Biochemist: What is the target?

Structural biologist: A SnoaL-like domain-containing protein from Candidatus Marinimicrobia, possibly just one domain of it. The site is a sheet face mixing hydrophobic and charged side chains, bordered by the N-terminal helix. Every structure and outcome here is predicted, with no binding measurements involved.

Biochemist: The target sequence is: MTPIRMARVETGVRVIIQLIECFNRHDADKMTDLFSENVTLDDFSGSTYTGRDSVVVFFSEIFQKNPEMILETEELVGYGYRCTLRWNIKQDKKSDVSHCKRGLTLFLVRGDQICEINSYAKLRLRD

The starting design, a 70-residue minibinder, is: MSRVERYPDGSVNVYNEEDRLVLFIYLRKDEEGNYLIVYELHEDGRVTRHEHRISREEVEDMGVDPEEVR

Predicted structure:
Amino acid sequence: MTPIRMARVETGVRVIIQLIECFNRHDADKMTDLFSENVTLDDFSGSTYTGRDSVVVFFSEIFQKNPEMILETEELVGYGYRCTLRWNIKQDKKSDVSHCKRGLTLFLVRGDQICEINSYAKLRLRD
Amino acid sequence: MSRVERYPDGSVNVYNEEDRLVLFIYLRKDEEGNYLIVYELHEDGRVTRHEHRISREEVEDMGVDPEEVR
Repeated sequence: MTPIRMARVETGVRVIIQLIECFNRHDADKMTDLFSENVTLDDFSGSTYTGRDSVVVFFSEIFQKNPEMILETEELVGYGYRCTLRWNIKQDKKSDVSHCKRGLTLFLVRGDQICEINSYAKLRLRD
Repeated sequence: MSRVERYPDGSVNVYNEEDRLVLFIYLRKDEEGNYLIVYELHEDGRVTRHEHRISREEVEDMGVDPEEVR
């Protein structure tokens, strides 16, 4: 992989790491800087959100409904302009997890901004 | 720690901390010649597949010769 392609992958991964940090601080307003103007988000329920403001509202509402929610990274992999995040979500960082949601989110990152978000999730009982 | 292996054909294998394949990423063409990036999520012998159409330019940016994409 050439230095230019490696730098592109590193940039995309860094942007997603920043997104995860904002997610875990429940700081939807800070996420604004990470999204392109025309960003799209397909959530795992089948709804699509278009535009930076709409996507920020989506995250803000999730944080309001889930004030102790924490996302943990399983793997984060960059490939060209694409980033792939395998994750799990705990509803409460202090209690034993009896249920957690697991998923996969695919990102397109161009010019250090997130342009597309496609999330897939399933409920997983503790194995 | 998870481990990522990248291959000259542009495929990527992702292994979890137990050294099991969890994600396989590769490039393909559809019947009409459009380029696709394909994600295979591997879990307990099951595979869930997701595809996204990508441009020829994105294939080149990944370091893959578009003429060699199957």

Each round is compared with the incumbent, the best design so far. What does R6Q do? Binder Arg6, on strand 1, hydrogen-bonds to the backbone of target Gly78.

Structural biologist: Predicted binding is weaker, so the starting design stays. Gln6 only grazes target Met1 and Gly78, and is probably too short to hold that bond.

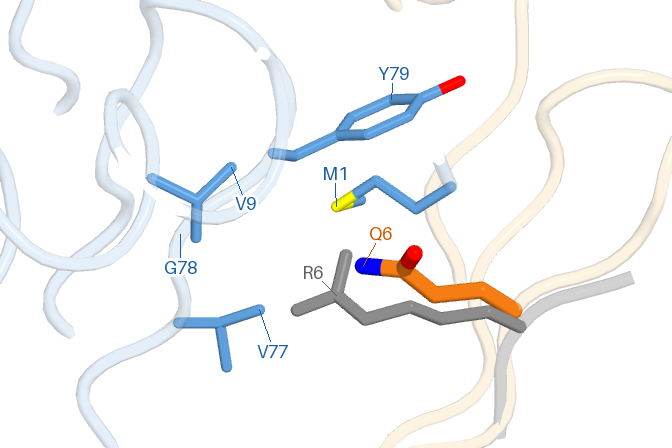
R6Q near target Met1, Gly78 and Tyr79, with the old side chain gray, the new one orange and target residues blue. The close-ups each come from a single predicted structure, whose polar contacts are dashed; the text follows the consensus of the predictions, so the two can differ.

Biochemist: And V22S+Y39D? Binder Val22, on strand 3, rests against target Arg86, and binder Tyr39, on strand 4, against target Thr84 and Leu106.

Structural biologist: That variant is far less likely to bind, by the model, and has no reliable placement. Both substitutions remove nonpolar surface, and aspartate probably suits a leucine neighbor poorly, but their effects can't be separated.

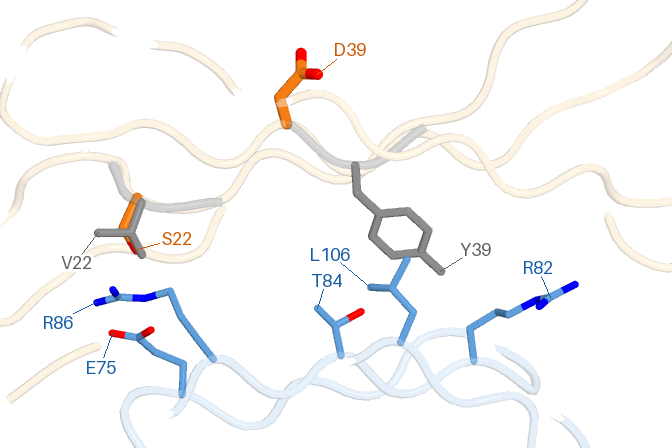
V22S+Y39D laid onto the earlier pose, near target Thr84, Arg86 and Leu106.

Biochemist: What about E43D? Binder Glu43, on strand 4, forms salt bridges with target Arg102 and Arg124.

Structural biologist: Predicted binding is about the same, and glutamate stays. Asp43 pairs with target Lys122 and Arg124, suggesting this basic cluster accepts either length of acid.

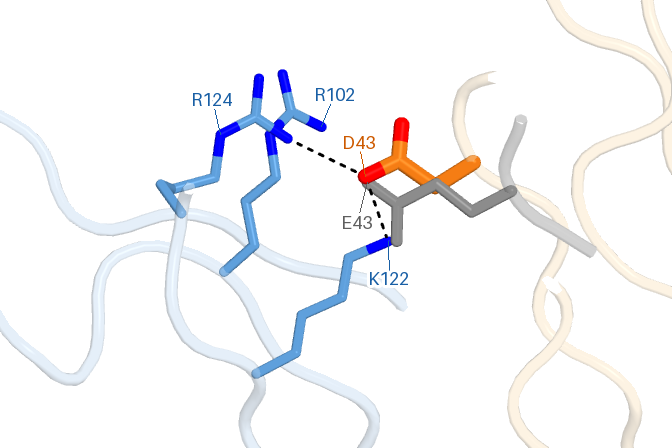
E43D with target Arg102, Lys122 and Arg124.

Biochemist: Binder Tyr7, on strand 1, has no lasting contact with the target. How does Y7K fare?

Structural biologist: Predicted binding is stronger, making this the incumbent. Lys7 doesn't engage the target either, so the contacts leave the gain unexplained.

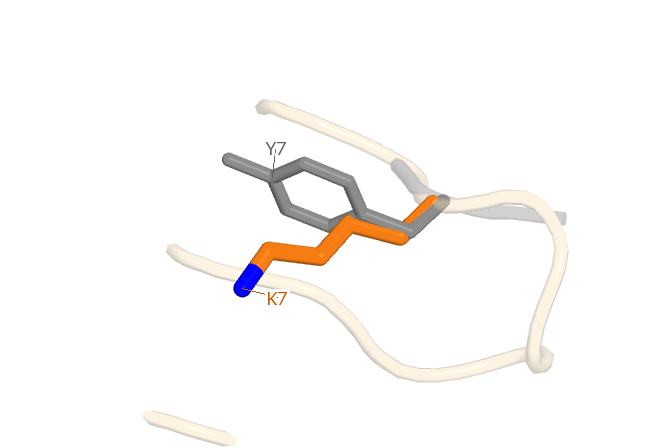
Y7K, with no target residue close enough to draw.

Biochemist: Then E58Y. Binder Glu58, in the helix, lies against target Arg82 and forms a salt bridge with it.

Structural biologist: Predicted binding is much weaker, and the pose becomes uncertain. Tyrosine removes the negative charge and adds bulk, so I infer that an acid suits this spot beside the arginine.

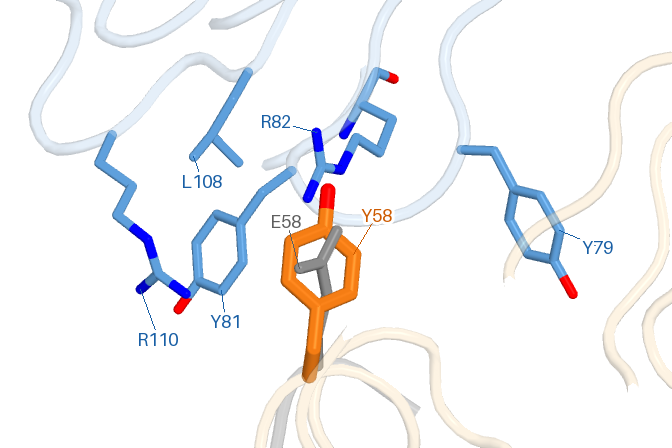
E58Y laid onto the earlier pose, near target Tyr81, Arg82 and Arg110.

Biochemist: What of R6Y+H42F? Binder Arg6 touches target Met1 and bonds to the Gly78 backbone, while binder His42, on strand 4, has no regular partner.

Structural biologist: The pair is more likely to bind, by the model, and both are carried forward. Tyr6 keeps the bond and nestles against target Met1, Met6 and Tyr79; Phe42 stays off the interface. Elsewhere, binder Glu43 gains target Arg86, and binder His52 trades target Asn118 and Tyr120 for Arg82. A ring offering both reach and packing plausibly helps, though neither substitution is isolated.

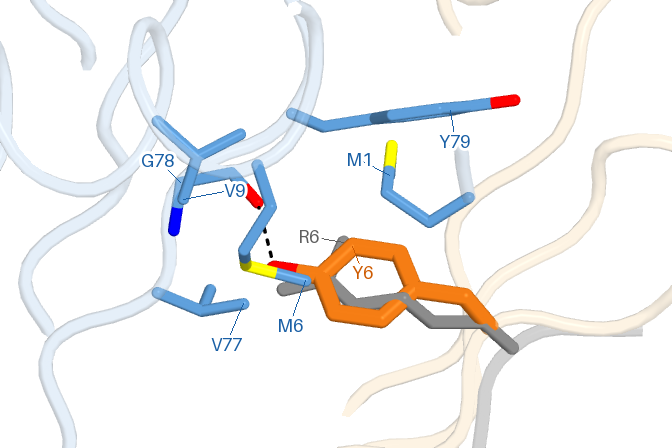
R6Y among target Met1, Met6, Gly78 and Tyr79.

Biochemist: How about E60Y? Binder Glu60, in the helix, only brushes target Arg5.

Structural biologist: There is no clear change in predicted binding, so it isn't kept. Tyr60 also just skims Arg5. Despite a few added contacts elsewhere, this position seems peripheral.

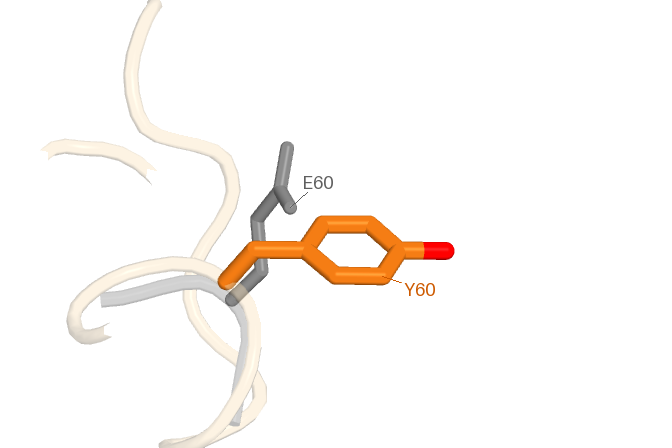
E60Y, with no target residue near enough to show.

Biochemist: On strand 5, binder His50 leans on target Leu104 and Tyr120, and binder Arg53 scarcely reaches target Arg82. What happens with H50Y+R53K?

Structural biologist: Predicted binding holds level, and the incumbent stands. Both new residues keep the old partners, and binder Tyr39 adds a hydrogen bond to target Thr84. Ring for ring and base for base probably changes little.

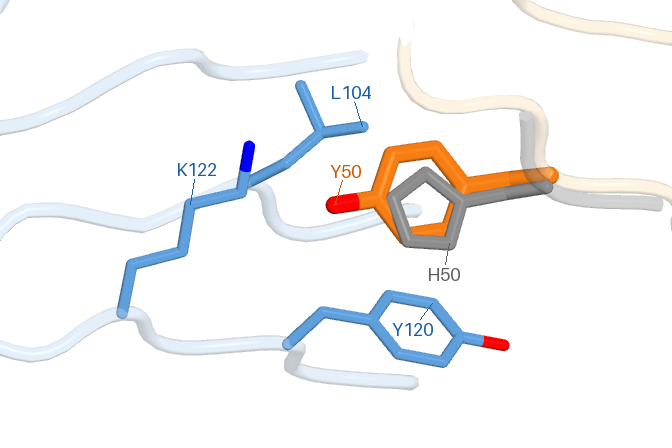
H50Y beside target Leu104, Tyr120 and Lys122.

Biochemist: And V12M? Binder Val12, on strand 2, sits against target Tyr79.

Structural biologist: It is less likely to bind, by the model. Met12 still meets Tyr79, but binder Tyr6 loses target Met6 and Tyr79. The longer side chain may crowd its neighbor, outweighing contacts gained elsewhere.

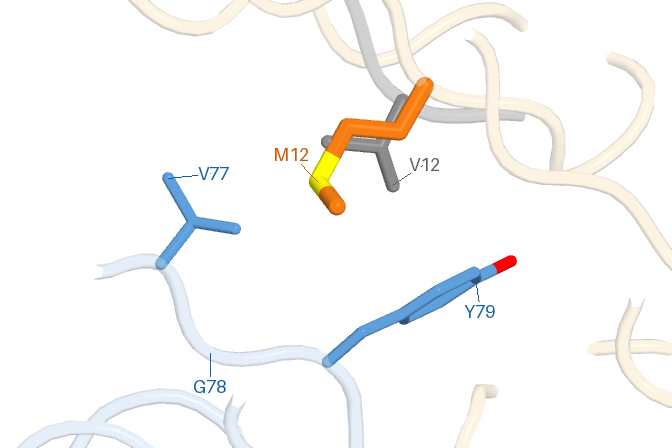
V12M near target Val77, Gly78 and Tyr79.

Biochemist: What does E18N+E68A do? Binder Glu18 and Glu68 are loop residues without consistent target partners.

Structural biologist: Predicted binding is essentially unchanged, and neither is retained. Asn18 and Ala68 also stay clear of the target, so these charges appear dispensable.

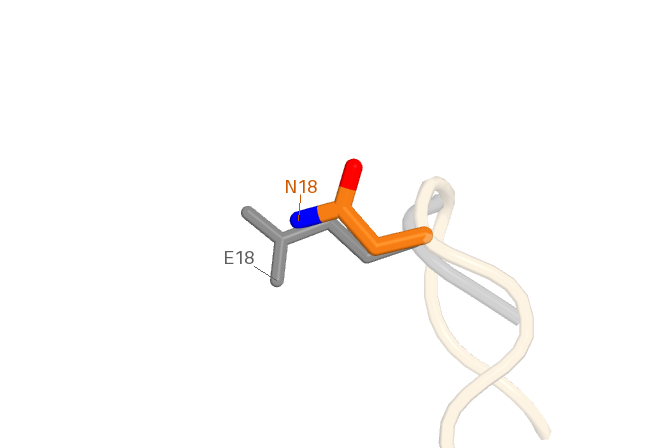
E18N, with no target residue within drawing range.

Biochemist: Consider Y39W+E58Q. Binder Tyr39 covers target Thr84 and Leu106, and binder Glu58 pairs with target Arg82.

Structural biologist: The variant is much less likely to bind, by the model, with no trustworthy pose. Tryptophan may be too large, and glutamine cannot form the salt bridge. That fits E58Y, but either substitution could be responsible.

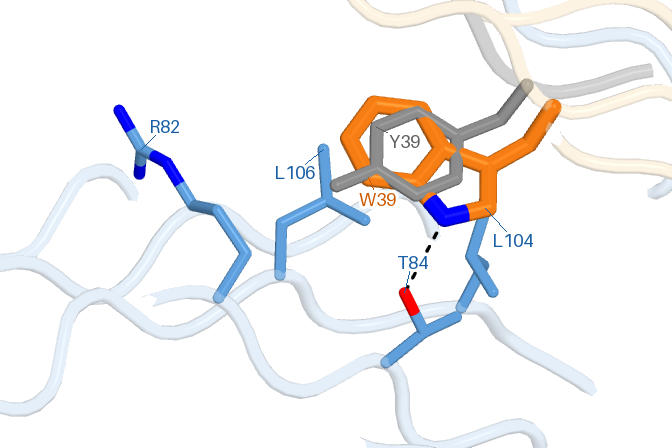
Y39W near target Arg82, Thr84, Leu104 and Leu106.

Biochemist: What about V12F, again replacing the binder valine that meets target Tyr79?

Structural biologist: Predicted binding is far weaker. Phe12 touches target Val77 and Tyr79, but binder Tyr6 loses target Met1, Met6 and the Gly78 bond. Together with methionine, this suggests that extra bulk here dislodges Tyr6.

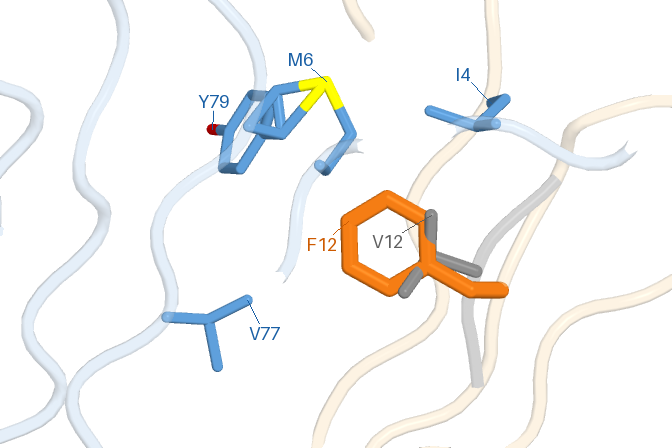
V12F near target Met6, Val77 and Tyr79.

Biochemist: And V14P+E43L? Binder Val14, on strand 2, contacts target Glu75 and Val77. Binder Glu43 now bridges to target Arg86, Arg102 and Lys122.

Structural biologist: Much weaker predicted binding, and the model can't settle on an arrangement. Proline lacks the backbone NH used in strand pairing, and leucine offers the basic cluster no charge. Either might be enough.

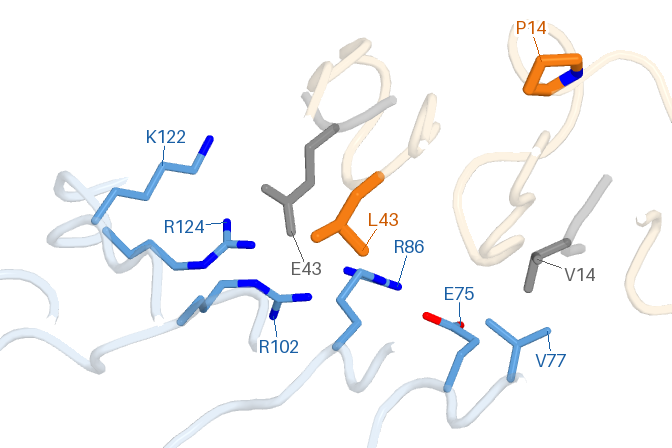
V14P+E43L laid onto the earlier pose, near target Glu75, Val77, Arg86, Arg102 and Lys122.

Biochemist: How does E51A+M62W fare? Binder Glu51, on strand 5, grazes target Tyr120, and binder Met62, in the helix, lies on target Tyr79.

Structural biologist: By the model, it is far less likely to bind. Ala51 remains marginal, Trp62 touches target Tyr79 and Arg82, and binder His52 loses its hydrogen bond to Arg82. I suspect crowding by the tryptophan, although it isn't tried alone.

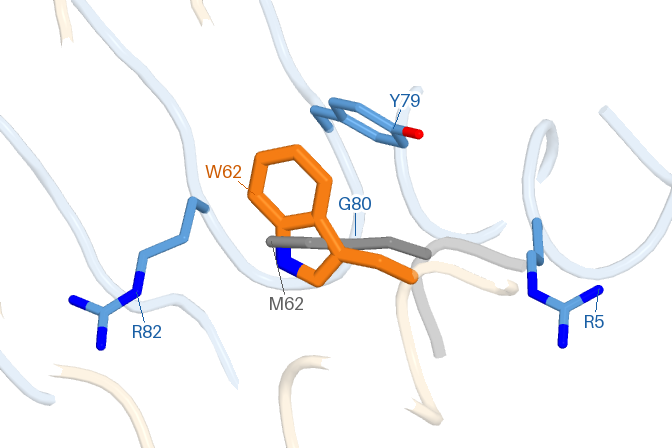
M62W near target Arg5, Tyr79 and Arg82.

Biochemist: What about E17R+V38I? Neither binder Glu17, in a loop, nor binder Val38, on strand 4, keeps contact with the target.

Structural biologist: Predicted binding is stronger, and both join the incumbent. Neither new residue finds a steady partner. Elsewhere, binder Asp44 gains a salt bridge to target Arg102, while binder Asp61 loses a backbone bond to target Arg5, among other shifts. Charge reversal near target Glu74 or better packing within the binder might help, but the contacts don't establish either.

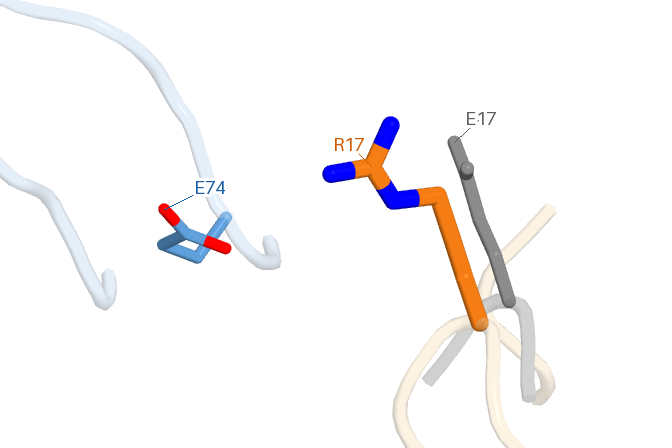
E17R with target Glu74.

Biochemist: And H50Y by itself? In this incumbent, binder His50 rests on target Tyr120.

Structural biologist: It is about as likely to bind, by the model, so histidine stays. Tyr50 adds target Leu104, but binder His52 loses target Leu106 and Asn118 while bonding to Arg82. The gains and losses seem to cancel.

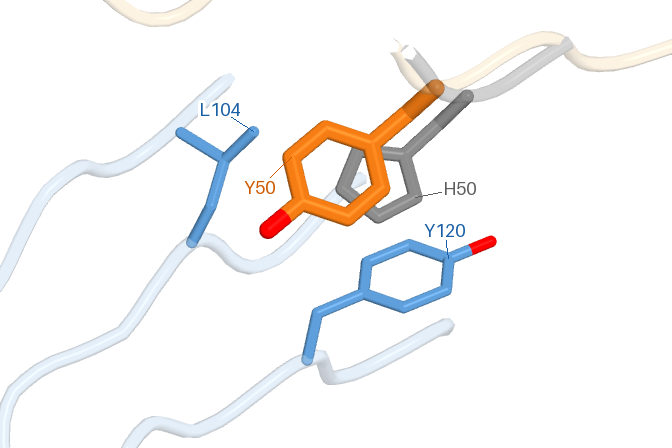
H50Y with target Leu104 and Tyr120.

Biochemist: What does R17K do, given that binder Arg17 has no fixed target partner?

Structural biologist: Predicted binding hardly moves, and arginine remains. Lys17 has no partner either, and binder Ile25 slips off target Tyr79. If positive charge matters here, either residue apparently supplies it.

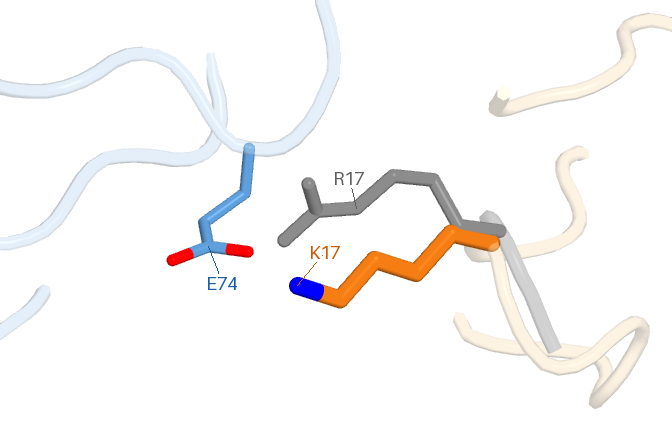
R17K with target Glu74.

Biochemist: How about Y39H? Binder Tyr39 still lies over target Thr84 and Leu106.

Structural biologist: Stronger predicted binding makes this the incumbent. His39 hydrogen-bonds to Thr84 and fits against Thr84, Leu104 and Leu106. Binder Leu41 gains target Arg86, though binder Val22, Leu23 and Ile25 lose contacts. A compact polar ring probably suits a threonine flanked by leucines, consistent with the poorer aspartate and tryptophan variants.

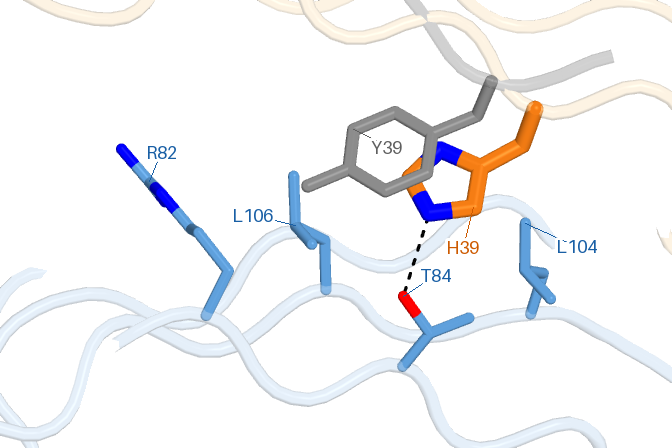
Y39H among target Arg82, Thr84, Leu104 and Leu106.

Biochemist: And S2G+E43Q? Binder Ser2, in a loop, skims target Glu75, while binder Glu43 pairs with target Arg102 and Lys122.

Structural biologist: Predicted binding is much weaker, and the binder adopts a different pose, with Gly2 just reaching target Tyr120 and Gln43 grazing target Arg82. Losing the acid is the likelier cause, since aspartate is tolerated, but the glycine may contribute.

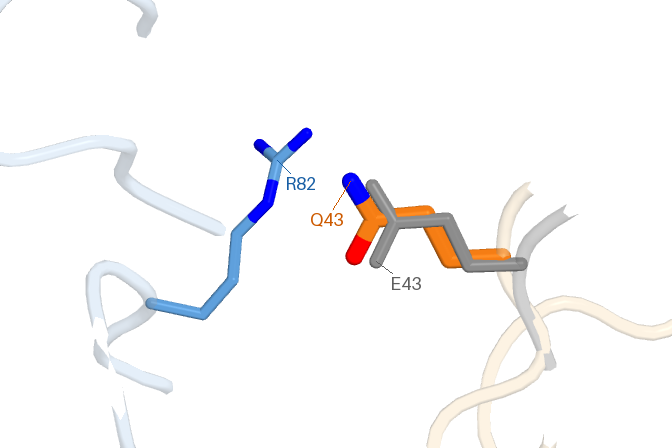
E43Q near target Arg82, with the old binder laid onto the new pose.

Biochemist: Which design comes out best overall?

Structural biologist: The one carrying R6Y+Y7K+E17R+V38I+Y39H+H42F. Its predicted binding is far stronger than the starting design's, and the model is confident in its interface.

Its sequence is: MSRVEYKPDGSVNVYNREDRLVLFIYLRKDEEGNYLIIHELFEDGRVTRHEHRISREEVEDMGVDPEEVR

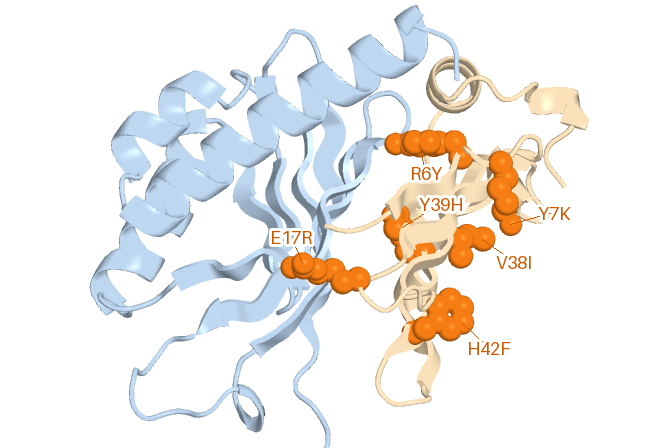
The whole final complex, target pale blue and binder pale orange, with side chains that differ from the start as orange spheres.

Biochemist: So what does this target want from a binder?

Structural biologist: The predictions favor close-fitting nonpolar contacts around target Val77 and Tyr79. Binder Val4, Val12, Val14 and Met62 supply them, Gly10 makes a backbone hydrogen bond to Tyr79, and Tyr6 combines ring packing with a bond to target Gly78. Over target Thr84, Leu104 and Leu106, they favor a small hydrogen-bonding ring at binder position 39. Nearby, binder His52 meets target Leu106 and Asn118, and either histidine or tyrosine at binder position 50 covers target Tyr120.

They also favor acids facing the target's basic residues: binder Glu58 for Arg82, and binder Glu43 and Asp44 for Arg102, Lys122 and Arg124. Positions off the interface deserve attention too, although their predicted gains lack a clear explanation.

Biochemist: And what should a designer avoid?

Structural biologist: By these predictions, larger residues at binder position 12, glutamine at 6, and losing the acid at 58. Evidence from paired substitutions also argues, less firmly, against a neutral residue at 43, proline at 14, aspartate or tryptophan at 39, and tryptophan at 62.